# Reading a nanobody interface with a bacterial DUF86 protein

The starting design is a 112-residue nanobody (VHH), set against a largely helical patch on a bacterial DUF86 domain-containing protein. Every structure and binding outcome here is computed, not measured.

Target: MKDYKIFLRHILTEAEVLERNSVNLRYDDFINNEILCRAFIRSLEIIGEAVKNIPDNIKEKYSDVEWKKLAGMRDKLIHHYFGIDYEMIWDAINRKIPQLKIQVERMIEKES

Starting nanobody: EVQLVESGGGLVQAGGSLRLSCVASGISIEFDLLAWYRQPPGNERDWVATILASLTFYADSVKGRFTVSRDNAKNTLYLQMNSLEPEDTATYYCWDNVNRIWGQGTLVTVSS

Here is the predicted structure of the unmutated complex.
């Protein structure tokens, strides 16, 4: 087994968690649920850290994935001066994560 | 039929331990945000602990004494309660945030 495939599985698990817990979630319910917000931020951070462990040659092979944006997402979720960027988290969960899940599932199948 | 069923409650002396179980049927809980709540006699339902994948969160009053966990193979949520105090006396409920369902509850009585 290639070592980096473990990190792909971590990404997939966190993506599934985020999708599952955002089904039928309204924005107002999200921003008013502190525990859910903290959990979502942590899942996104885990994805970003796992991405840093994916080799550059693999990232180049699958260049349709936004590797740099995913790795930098942790730094953008909590602004130094403004606190939590709820709209960025919301956009990531509803747009970027579903796409990432599909991309990672494909990568896992092809790299078997 | 979708349901959550708690068990493991009972009478225990202060300083003792109990392990509560919450078995899910009709749904898989692997990726769901799950929580334990408790309702002390004559009071409202209070949050106790939350689990989402590997992430756990606890109310200040139980931190260090209670541990929430999950066994995906058994589709079961657990609450390990140590160093129990009379103030922990309550009916304990499990909650699935995705499906918005409660269990029926299990009574824990802690005697001095």
């Amino acid at each position: 087994m290639k070592d980096y495939k473990i990190f792909l599985r971590h990404i997939l698990t966190e993506a599934e968690v985020l999708e599952r817990n955002s089904v039928n979630l309204r924005y107002d319910d999200f921003i008013n649920n502190e525990i859910l917000c903290r959990a979502f931020i942590r899942s996104l951070e885990i994805i970003g850290e796992a991405v840093k462990n994916i080799p550059d040659n693999i990232k180049e092979k699958y260049s349709d994935v936004e590797w740099k944006k995913l790795a930098g997402m942790r730094d953008k979720l909590i602004h130094h001066y403004f606190g939590i960027d709820y709209e960025m988290i919301w956009d990531a969960i509803n747009r970027k994560i579903p796409q990432l899940k599909i991309q990672v599932e494909r990568m896992i199948e092809k790299e078997s | 039929e979708v349901q959550l069923v708690e068990s493991g409650g009972g009478l225990v002396q202060a300083g003792g331990s109990l392990r509560l179980s919450c078995v899910a049927s009709g749904i898989s809980i692997e990726f769901d945000l799950l929580a334990w709540y408790r309702q002390p006699p004559g009071n409202e339902r209070d949050w106790v602990a939350t689990i989402l994948a590997s992430l756990t969160f606890y109310a200040d009053s139980v931190k260090g004494r209670f541990t929430v966990s999950r066994d995906n193979a058994k589709n079961t949520l657990y609450l390990q309660m140590n160093s129990l105090e009379p103030e922990d006396t309550a009916t304990y409920y499990c909650w699935d945030n995705v499906n918005r369902i409660w269990g029926q509850g299990t009574l824990v009585t802690v005697s001095s």

Numbering runs sequentially along each chain, without an antibody scheme. In CDR1, Phe31 lies against the target's Glu16, Val17 and Arg20, and Asp32 forms a salt bridge with Arg20. The backbones of Phe31 and Leu33 hydrogen-bond to target Asn21, and Leu33 also meets target Leu36.

Framework Trp47 and CDR2's Thr50, Leu52, Leu55 and Phe57 together cover the target's Val17, Ile35, Arg38, Ala39 and Arg42. From CDR3, Val98 rests on target Arg20 and Asn21. Each mutant is built from, and compared with, the baseline, meaning the best design so far.

## 1. What do F31L and D32N do in CDR1?

Result: The mutant ranks higher and becomes the baseline. Leu31 gives up phenylalanine's contacts with target Glu16 and Val17 but keeps Arg20 and the backbone bond to Asn21. Neutral Asn32 replaces the salt bridge to Arg20 with a hydrogen bond. These thinner contacts don't explain the gain, and neither swap can be credited alone.

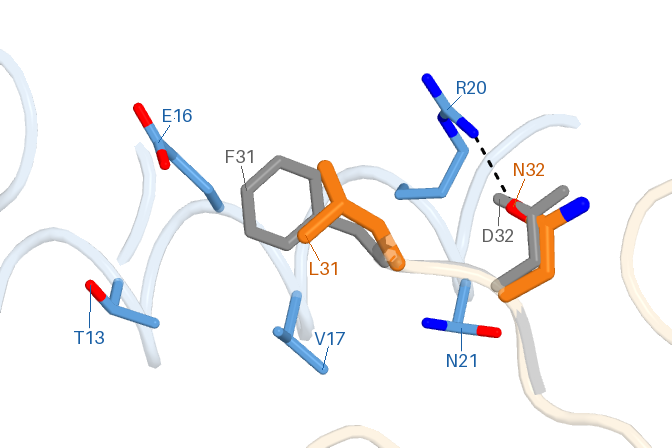
F31L and D32N near target Glu16, Val17, Arg20 and Asn21, with old side chains gray, new ones orange and target residues blue. Each close-up shows one of several predicted models, with close polar atoms joined by dashes; the discussion ignores those that don't recur across predictions.

## 2. How does L31H fare in the same loop?

Result: The modelled interaction gets much weaker, so Leu31 stays. His31 keeps the backbone bond to target Asn21 but leans on Val17 instead of Arg20. A polar ring may suit this spot less well than leucine's hydrocarbon.

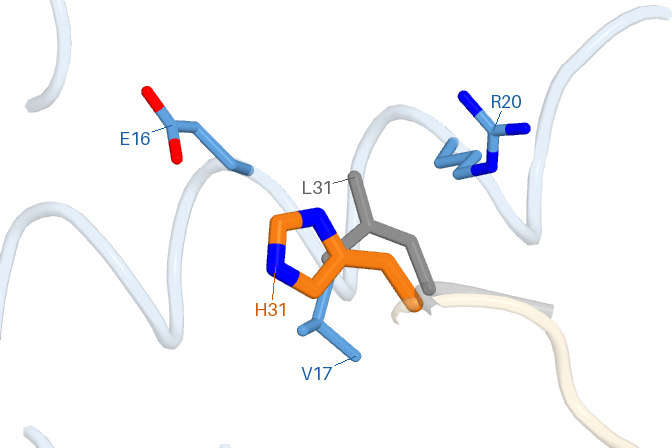
L31H beside target Glu16, Val17 and Arg20.

## 3. What happens with V98A and R100Y in CDR3?

Result: This pair ranks far lower and is dropped. In the baseline, Val98 sits against target Arg20 and Asn21, while Arg100 only grazes Asn24 and Asp29. The mutant cannot be placed reliably, so its contacts are unknown. Alanine may leave too little packing surface, though either swap could be responsible.

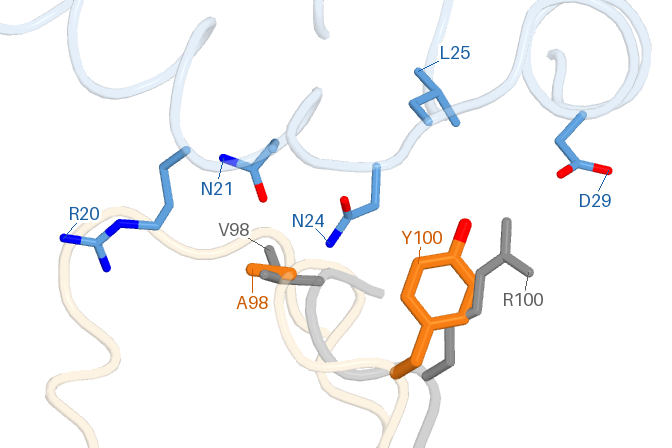
V98A and R100Y with target Arg20, Asn21, Asn24 and Asp29.

## 4. What about L33Y in CDR1 with A53G in CDR2?

Result: The swaps are predicted to stabilize the complex, and both carry forward. Tyr33 keeps leucine's backbone bond to target Asn21 and its contact with Leu36, then adds Ile35. Gly53, like alanine, merely brushes target Val17.

Nearby, the binder's Leu52 picks up Asn21, while Leu55 and Phe57 regain their starting contacts with Ala39 and Ile35. The larger ring plausibly covers the hydrophobic patch better, but glycine may also help the loop settle.

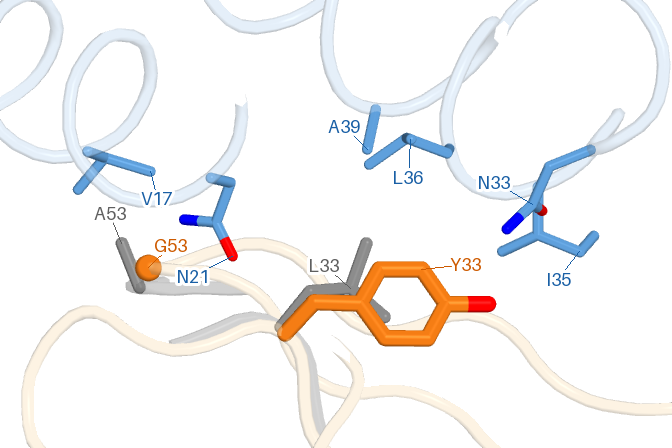
L33Y and A53G among target Val17, Asn21, Ile35 and Leu36.

## 5. How does CDR3 respond to V98L?

Result: The mutant ranks lower, and valine stays. Leu98 still meets target Arg20 but loses Asn21. Both side chains are hydrophobic, so shape probably matters: valine branches closer to the backbone and seems to fit both neighbors.

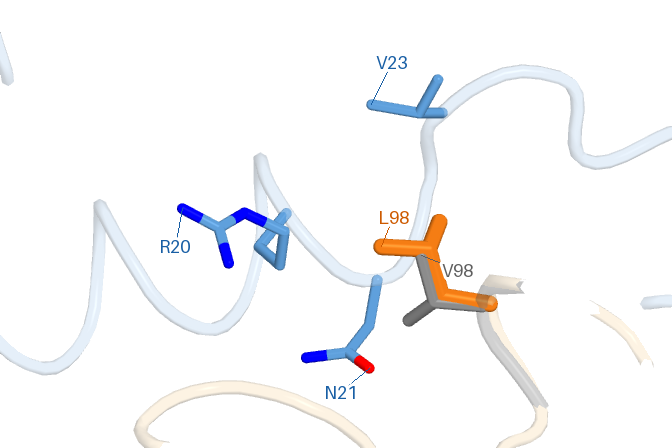
V98L beside target Arg20, Asn21 and Val23.

## 6. What comes of pairing N32W in CDR1 with V98E in CDR3?

Result: The pair is predicted to destabilize the complex severely and is discarded. Asn32 and Val98 both engage target Arg20 in the baseline, but no dependable arrangement emerges for their replacements. Tryptophan's bulk or glutamate's charge at a packing position could each be the trouble.

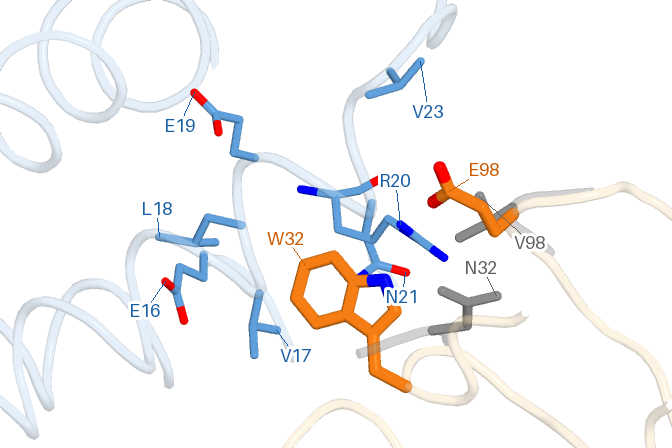
N32W and V98E laid onto the baseline pose, near target Val17, Arg20 and Asn21.

## 7. What does L55Y change in CDR2?

Result: The modelled interaction weakens, so Leu55 remains. Tyr55 keeps target Arg42, reaches Ile46 and hydrogen-bonds to Glu14, but leaves Ala39. Close hydrophobic packing there may be worth more than a polar bond that must compete with water.

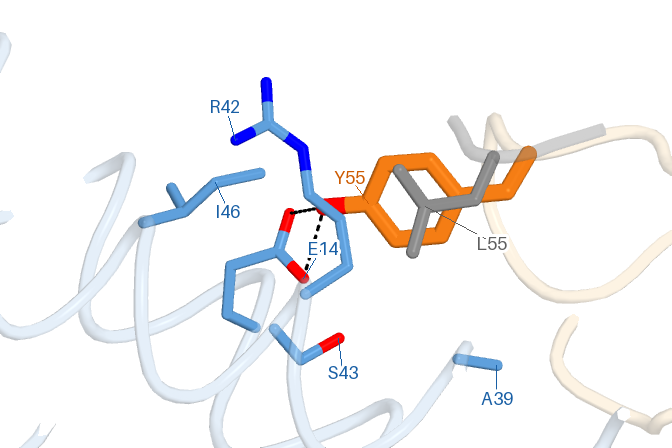
L55Y with target Glu14, Ala39, Arg42 and Ile46.

## 8. How do G53S and F57G play out in CDR2?

Result: The mutant ranks far below the baseline, which stands. Ser53 skims target Val17 just as glycine does. Phe57 spans target Ile35, Arg38 and Ala39, whereas Gly57 hardly reaches Ile35.

The binder's Tyr33 and Trp47 also lose Ile35, and Leu52 loses Val17. New contacts, Tyr33 with target Asn33 and Leu31 with Val17, don't compensate. The missing ring is the likelier cause, though the swaps come together.

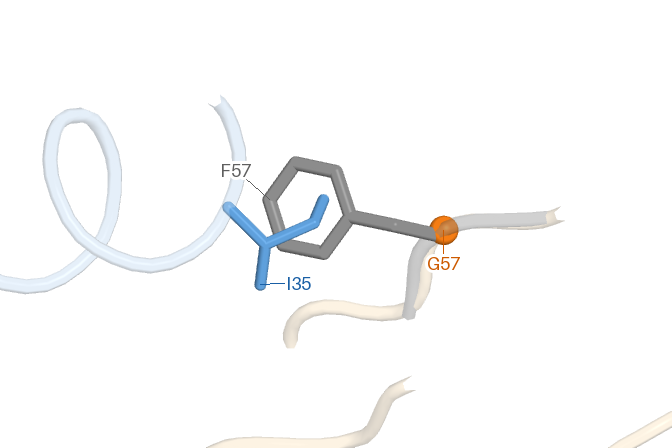
F57G near target Ile35, with the old binder laid onto the new pose.

## 9. Where do N97H and V98W take CDR3?

Result: They rank much lower, and neither is kept. Baseline Asn97 lightly touches target Asn33 and Leu36, next to Val98 on Arg20 and Asn21. The mutant's position is too uncertain to read contacts from, but adjacent rings may crowd this corner.

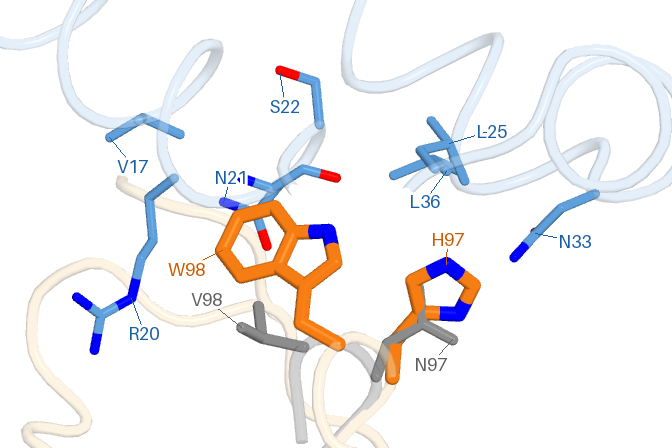
V98W and N97H laid onto the baseline pose, near target Arg20, Asn21, Asn33 and Leu36.

## 10. What is the effect of S28A in CDR1?

Result: The ranking is essentially unchanged, and the baseline keeps serine. Either side chain makes only glancing contact with target Arg20, so the hydroxyl appears to contribute little.

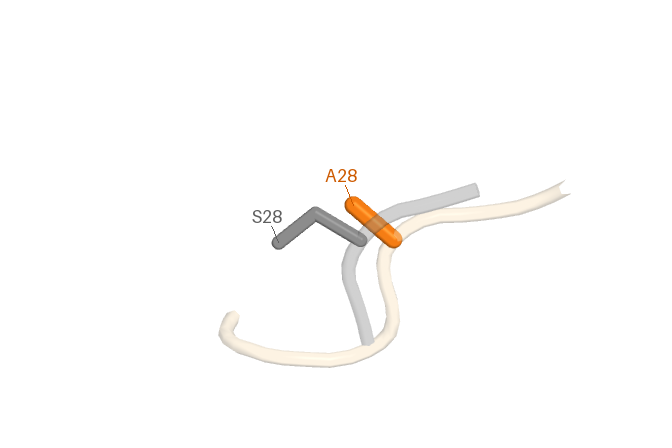
S28A, with no target residue close enough to be drawn.

## 11. What follows from Y33A in CDR1 and V98G in CDR3?

Result: The modelled interaction becomes far weaker, and both swaps are set aside. They remove the ring covering target Ile35 and Leu36 and the side chain meeting Arg20 and Asn21. The mutant has no trustworthy placement, plausibly because so much packing surface disappears at once.

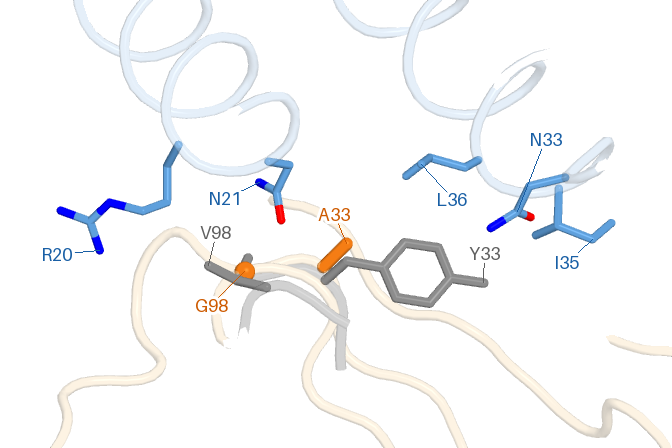
Y33A and V98G with target Arg20, Asn21, Ile35 and Leu36.

## 12. How does CDR3 take N97D with V98I?

Result: A large destabilization is predicted, so the baseline holds. Asp97 puts a charge where asparagine skirts target Asn33 and Leu36, and Ile98 adds a carbon to the valine against Arg20 and Asn21. Both changes look modest, yet the binding geometry becomes uncertain, leaving no contacts to tell their effects apart.

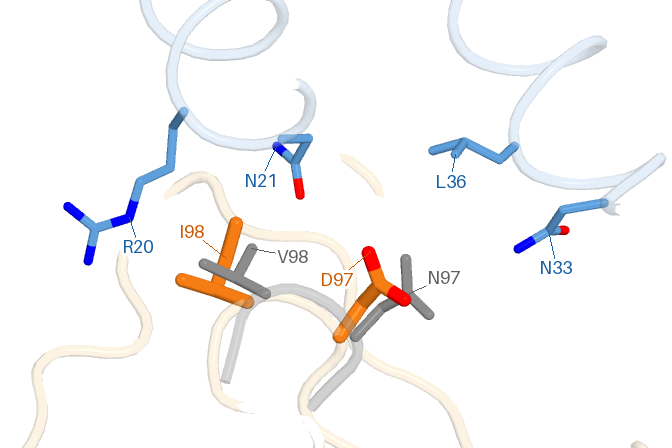
N97D and V98I laid onto the baseline pose, near target Arg20, Asn21, Asn33 and Leu36.

## 13. What does L31H do now that Tyr33 and Gly53 are present?

Result: It again ranks lower, though less sharply, and leucine stays. This time His31 retains target Arg20, adds Val17 and keeps the backbone bond to Asn21, while the binder's Leu52 loses Val17. Losing Arg20 therefore cannot be histidine's whole problem. Its polarity or shape may fit poorly in both settings.

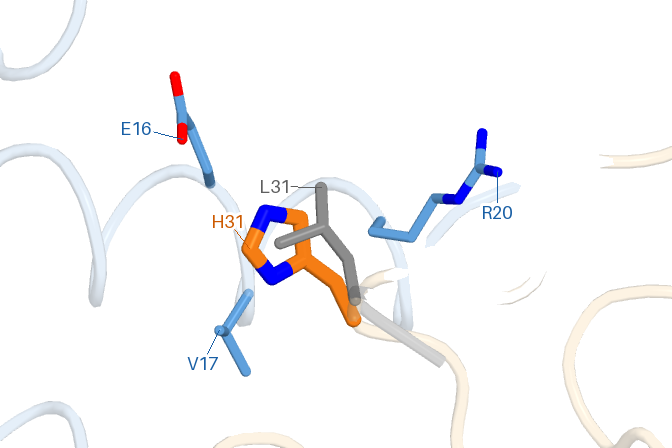
L31H on the current baseline, beside target Glu16, Val17 and Arg20.

## 14. What about L55K in CDR2 with R100H in CDR3?

Result: The combination ranks far lower and is not adopted. Lys55 keeps target Arg42, forms a salt bridge with Glu14, and both touches and hydrogen-bonds to Ser43. Like Tyr55, however, it abandons Ala39.

Arg100, which in this baseline forms a salt bridge with target Asp29, gives way to a histidine with no lasting contact. The binder shifts, and Phe57 loses target Ile35. Either swap could drive the decline.

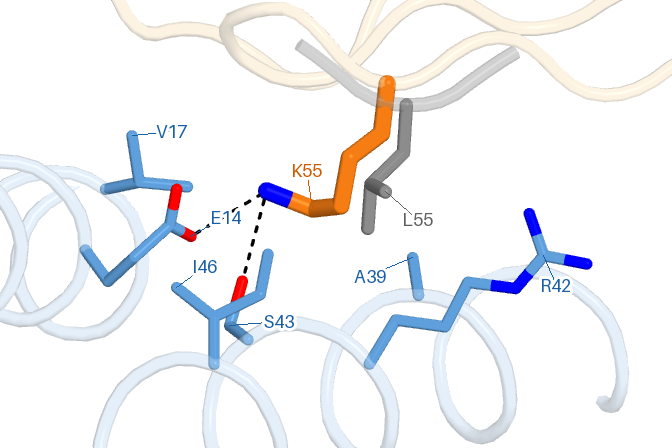
L55K among target Glu14, Ala39, Arg42 and Ser43.

## 15. How do L31M in CDR1 and F57N in CDR2 fare together?

Result: The modelled interaction is much weaker, leaving the baseline in place. Methionine replaces the leucine against target Arg20, and small, polar asparagine replaces the ring over Ile35, Arg38 and Ala39. No reliable pose results. Mutant 8 makes the lost ring a suspect, without clearing Met31.

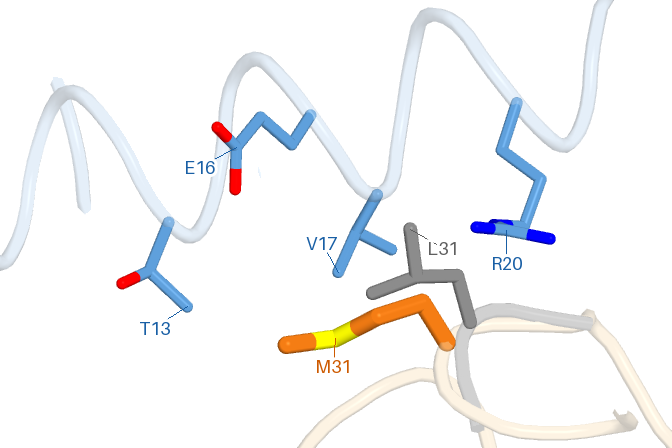
L31M near target Thr13, Glu16, Val17 and Arg20.

## 16. What does F57E do by itself in CDR2?

Result: This swap is predicted to destabilize the complex greatly, so Phe57 stays. Glu57 still touches target Ile35 and forms a salt bridge with Arg38, but loses the ring's packing against Arg38 and Ala39.

Although the binder's Leu31 gains target Val17, Tyr33 loses Ile35, Leu52 loses Val17 and Leu55 loses Arg42. The ring seems to support the surrounding interface in a way a charge pair cannot.

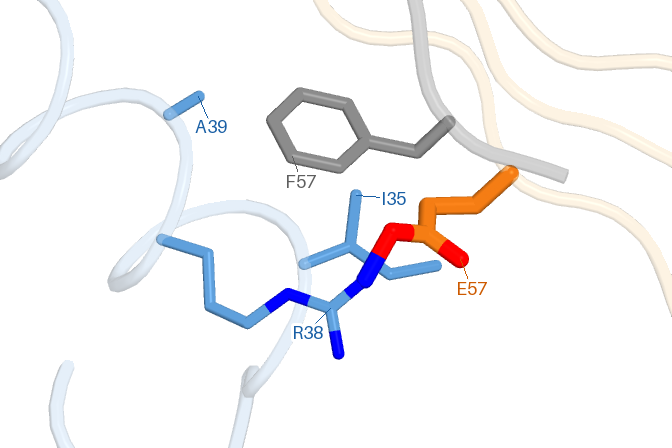
F57E with target Ile35, Arg38 and Ala39.

## 17. How does CDR2 respond to L52M?

Result: The modelled interaction gets stronger, and this mutant becomes the baseline. Met52 preserves leucine's contacts with target Val17, Asn21 and Ala39 and also reaches Phe40. Its longer, flexible, nonpolar chain probably fills more of the space between the helices.

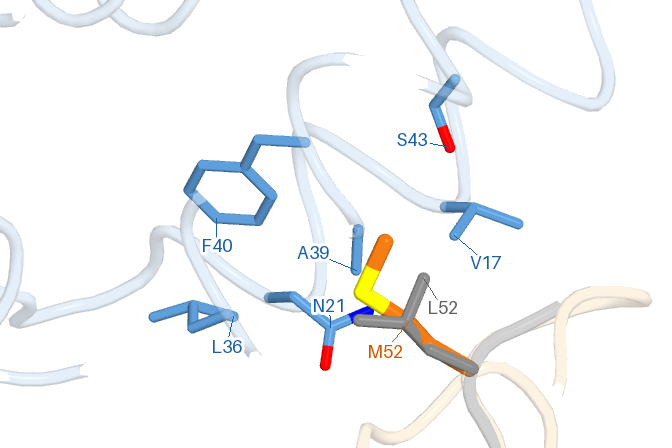
L52M among target Val17, Asn21, Ala39 and Phe40.

## 18. What happens with V98H in CDR3?

Result: The mutant ranks far lower, and Val98 is retained. With histidine replacing the valine against target Arg20 and Asn21, the nanobody's placement becomes uncertain. Here position 98 alone is responsible, which supports the inference that it needs a compact, nonpolar shape.

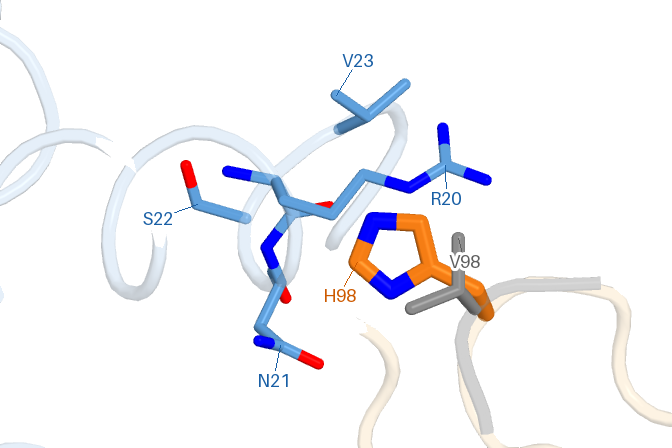
V98H laid onto the baseline pose, near target Arg20, Asn21, Ser22 and Val23.

## What does this target want from a binder?

The best design is mutant 17, carrying F31L, D32N, L33Y, L52M and A53G. It ranks far higher than the start, and its interface is predicted with confidence.

Final nanobody: EVQLVESGGGLVQAGGSLRLSCVASGISIELNYLAWYRQPPGNERDWVATIMGSLTFYADSVKGRFTVSRDNAKNTLYLQMNSLEPEDTATYYCWDNVNRIWGQGTLVTVSS

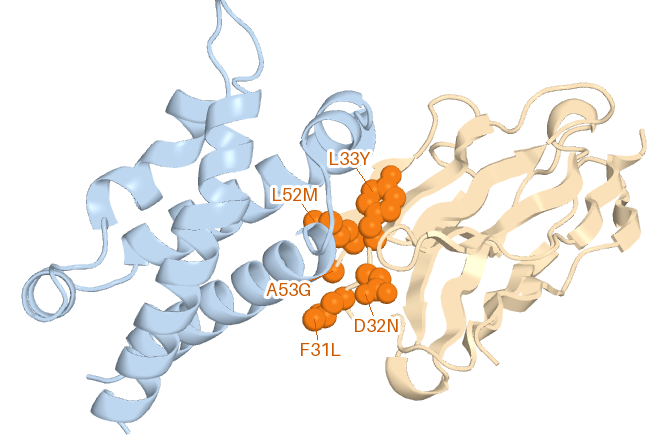
The final complex, with the target pale blue, the binder pale orange and side chains that differ from the start as orange spheres.

The predictions favor hydrophobic coverage of the target's Ile35, Leu36, Ala39 and Phe40. On the binder, that means an aromatic Phe57, flexible Met52 and aliphatic Leu55, with Trp47 and Thr50 alongside. Tyr33 adds a ring to this patch, though its benefit is tied to Gly53.

Around target Arg20 and Asn21, they favor Leu31, hydrogen-bonding Asn32 and compact Val98, with backbone bonds from binder positions 31 and 33 to Asn21. Every mutant that changes Val98 ranks lower. Arg100 supplies a salt bridge to target Asp29, although its separate value is untested.

The predictions argue against histidine at binder position 31, enlarging Val98, removing the Phe57 ring, or trading contact with target Ala39 for polar bonds to Glu14 or Arg38. On this surface, a new hydrogen bond or salt bridge appears to be poor compensation for lost packing.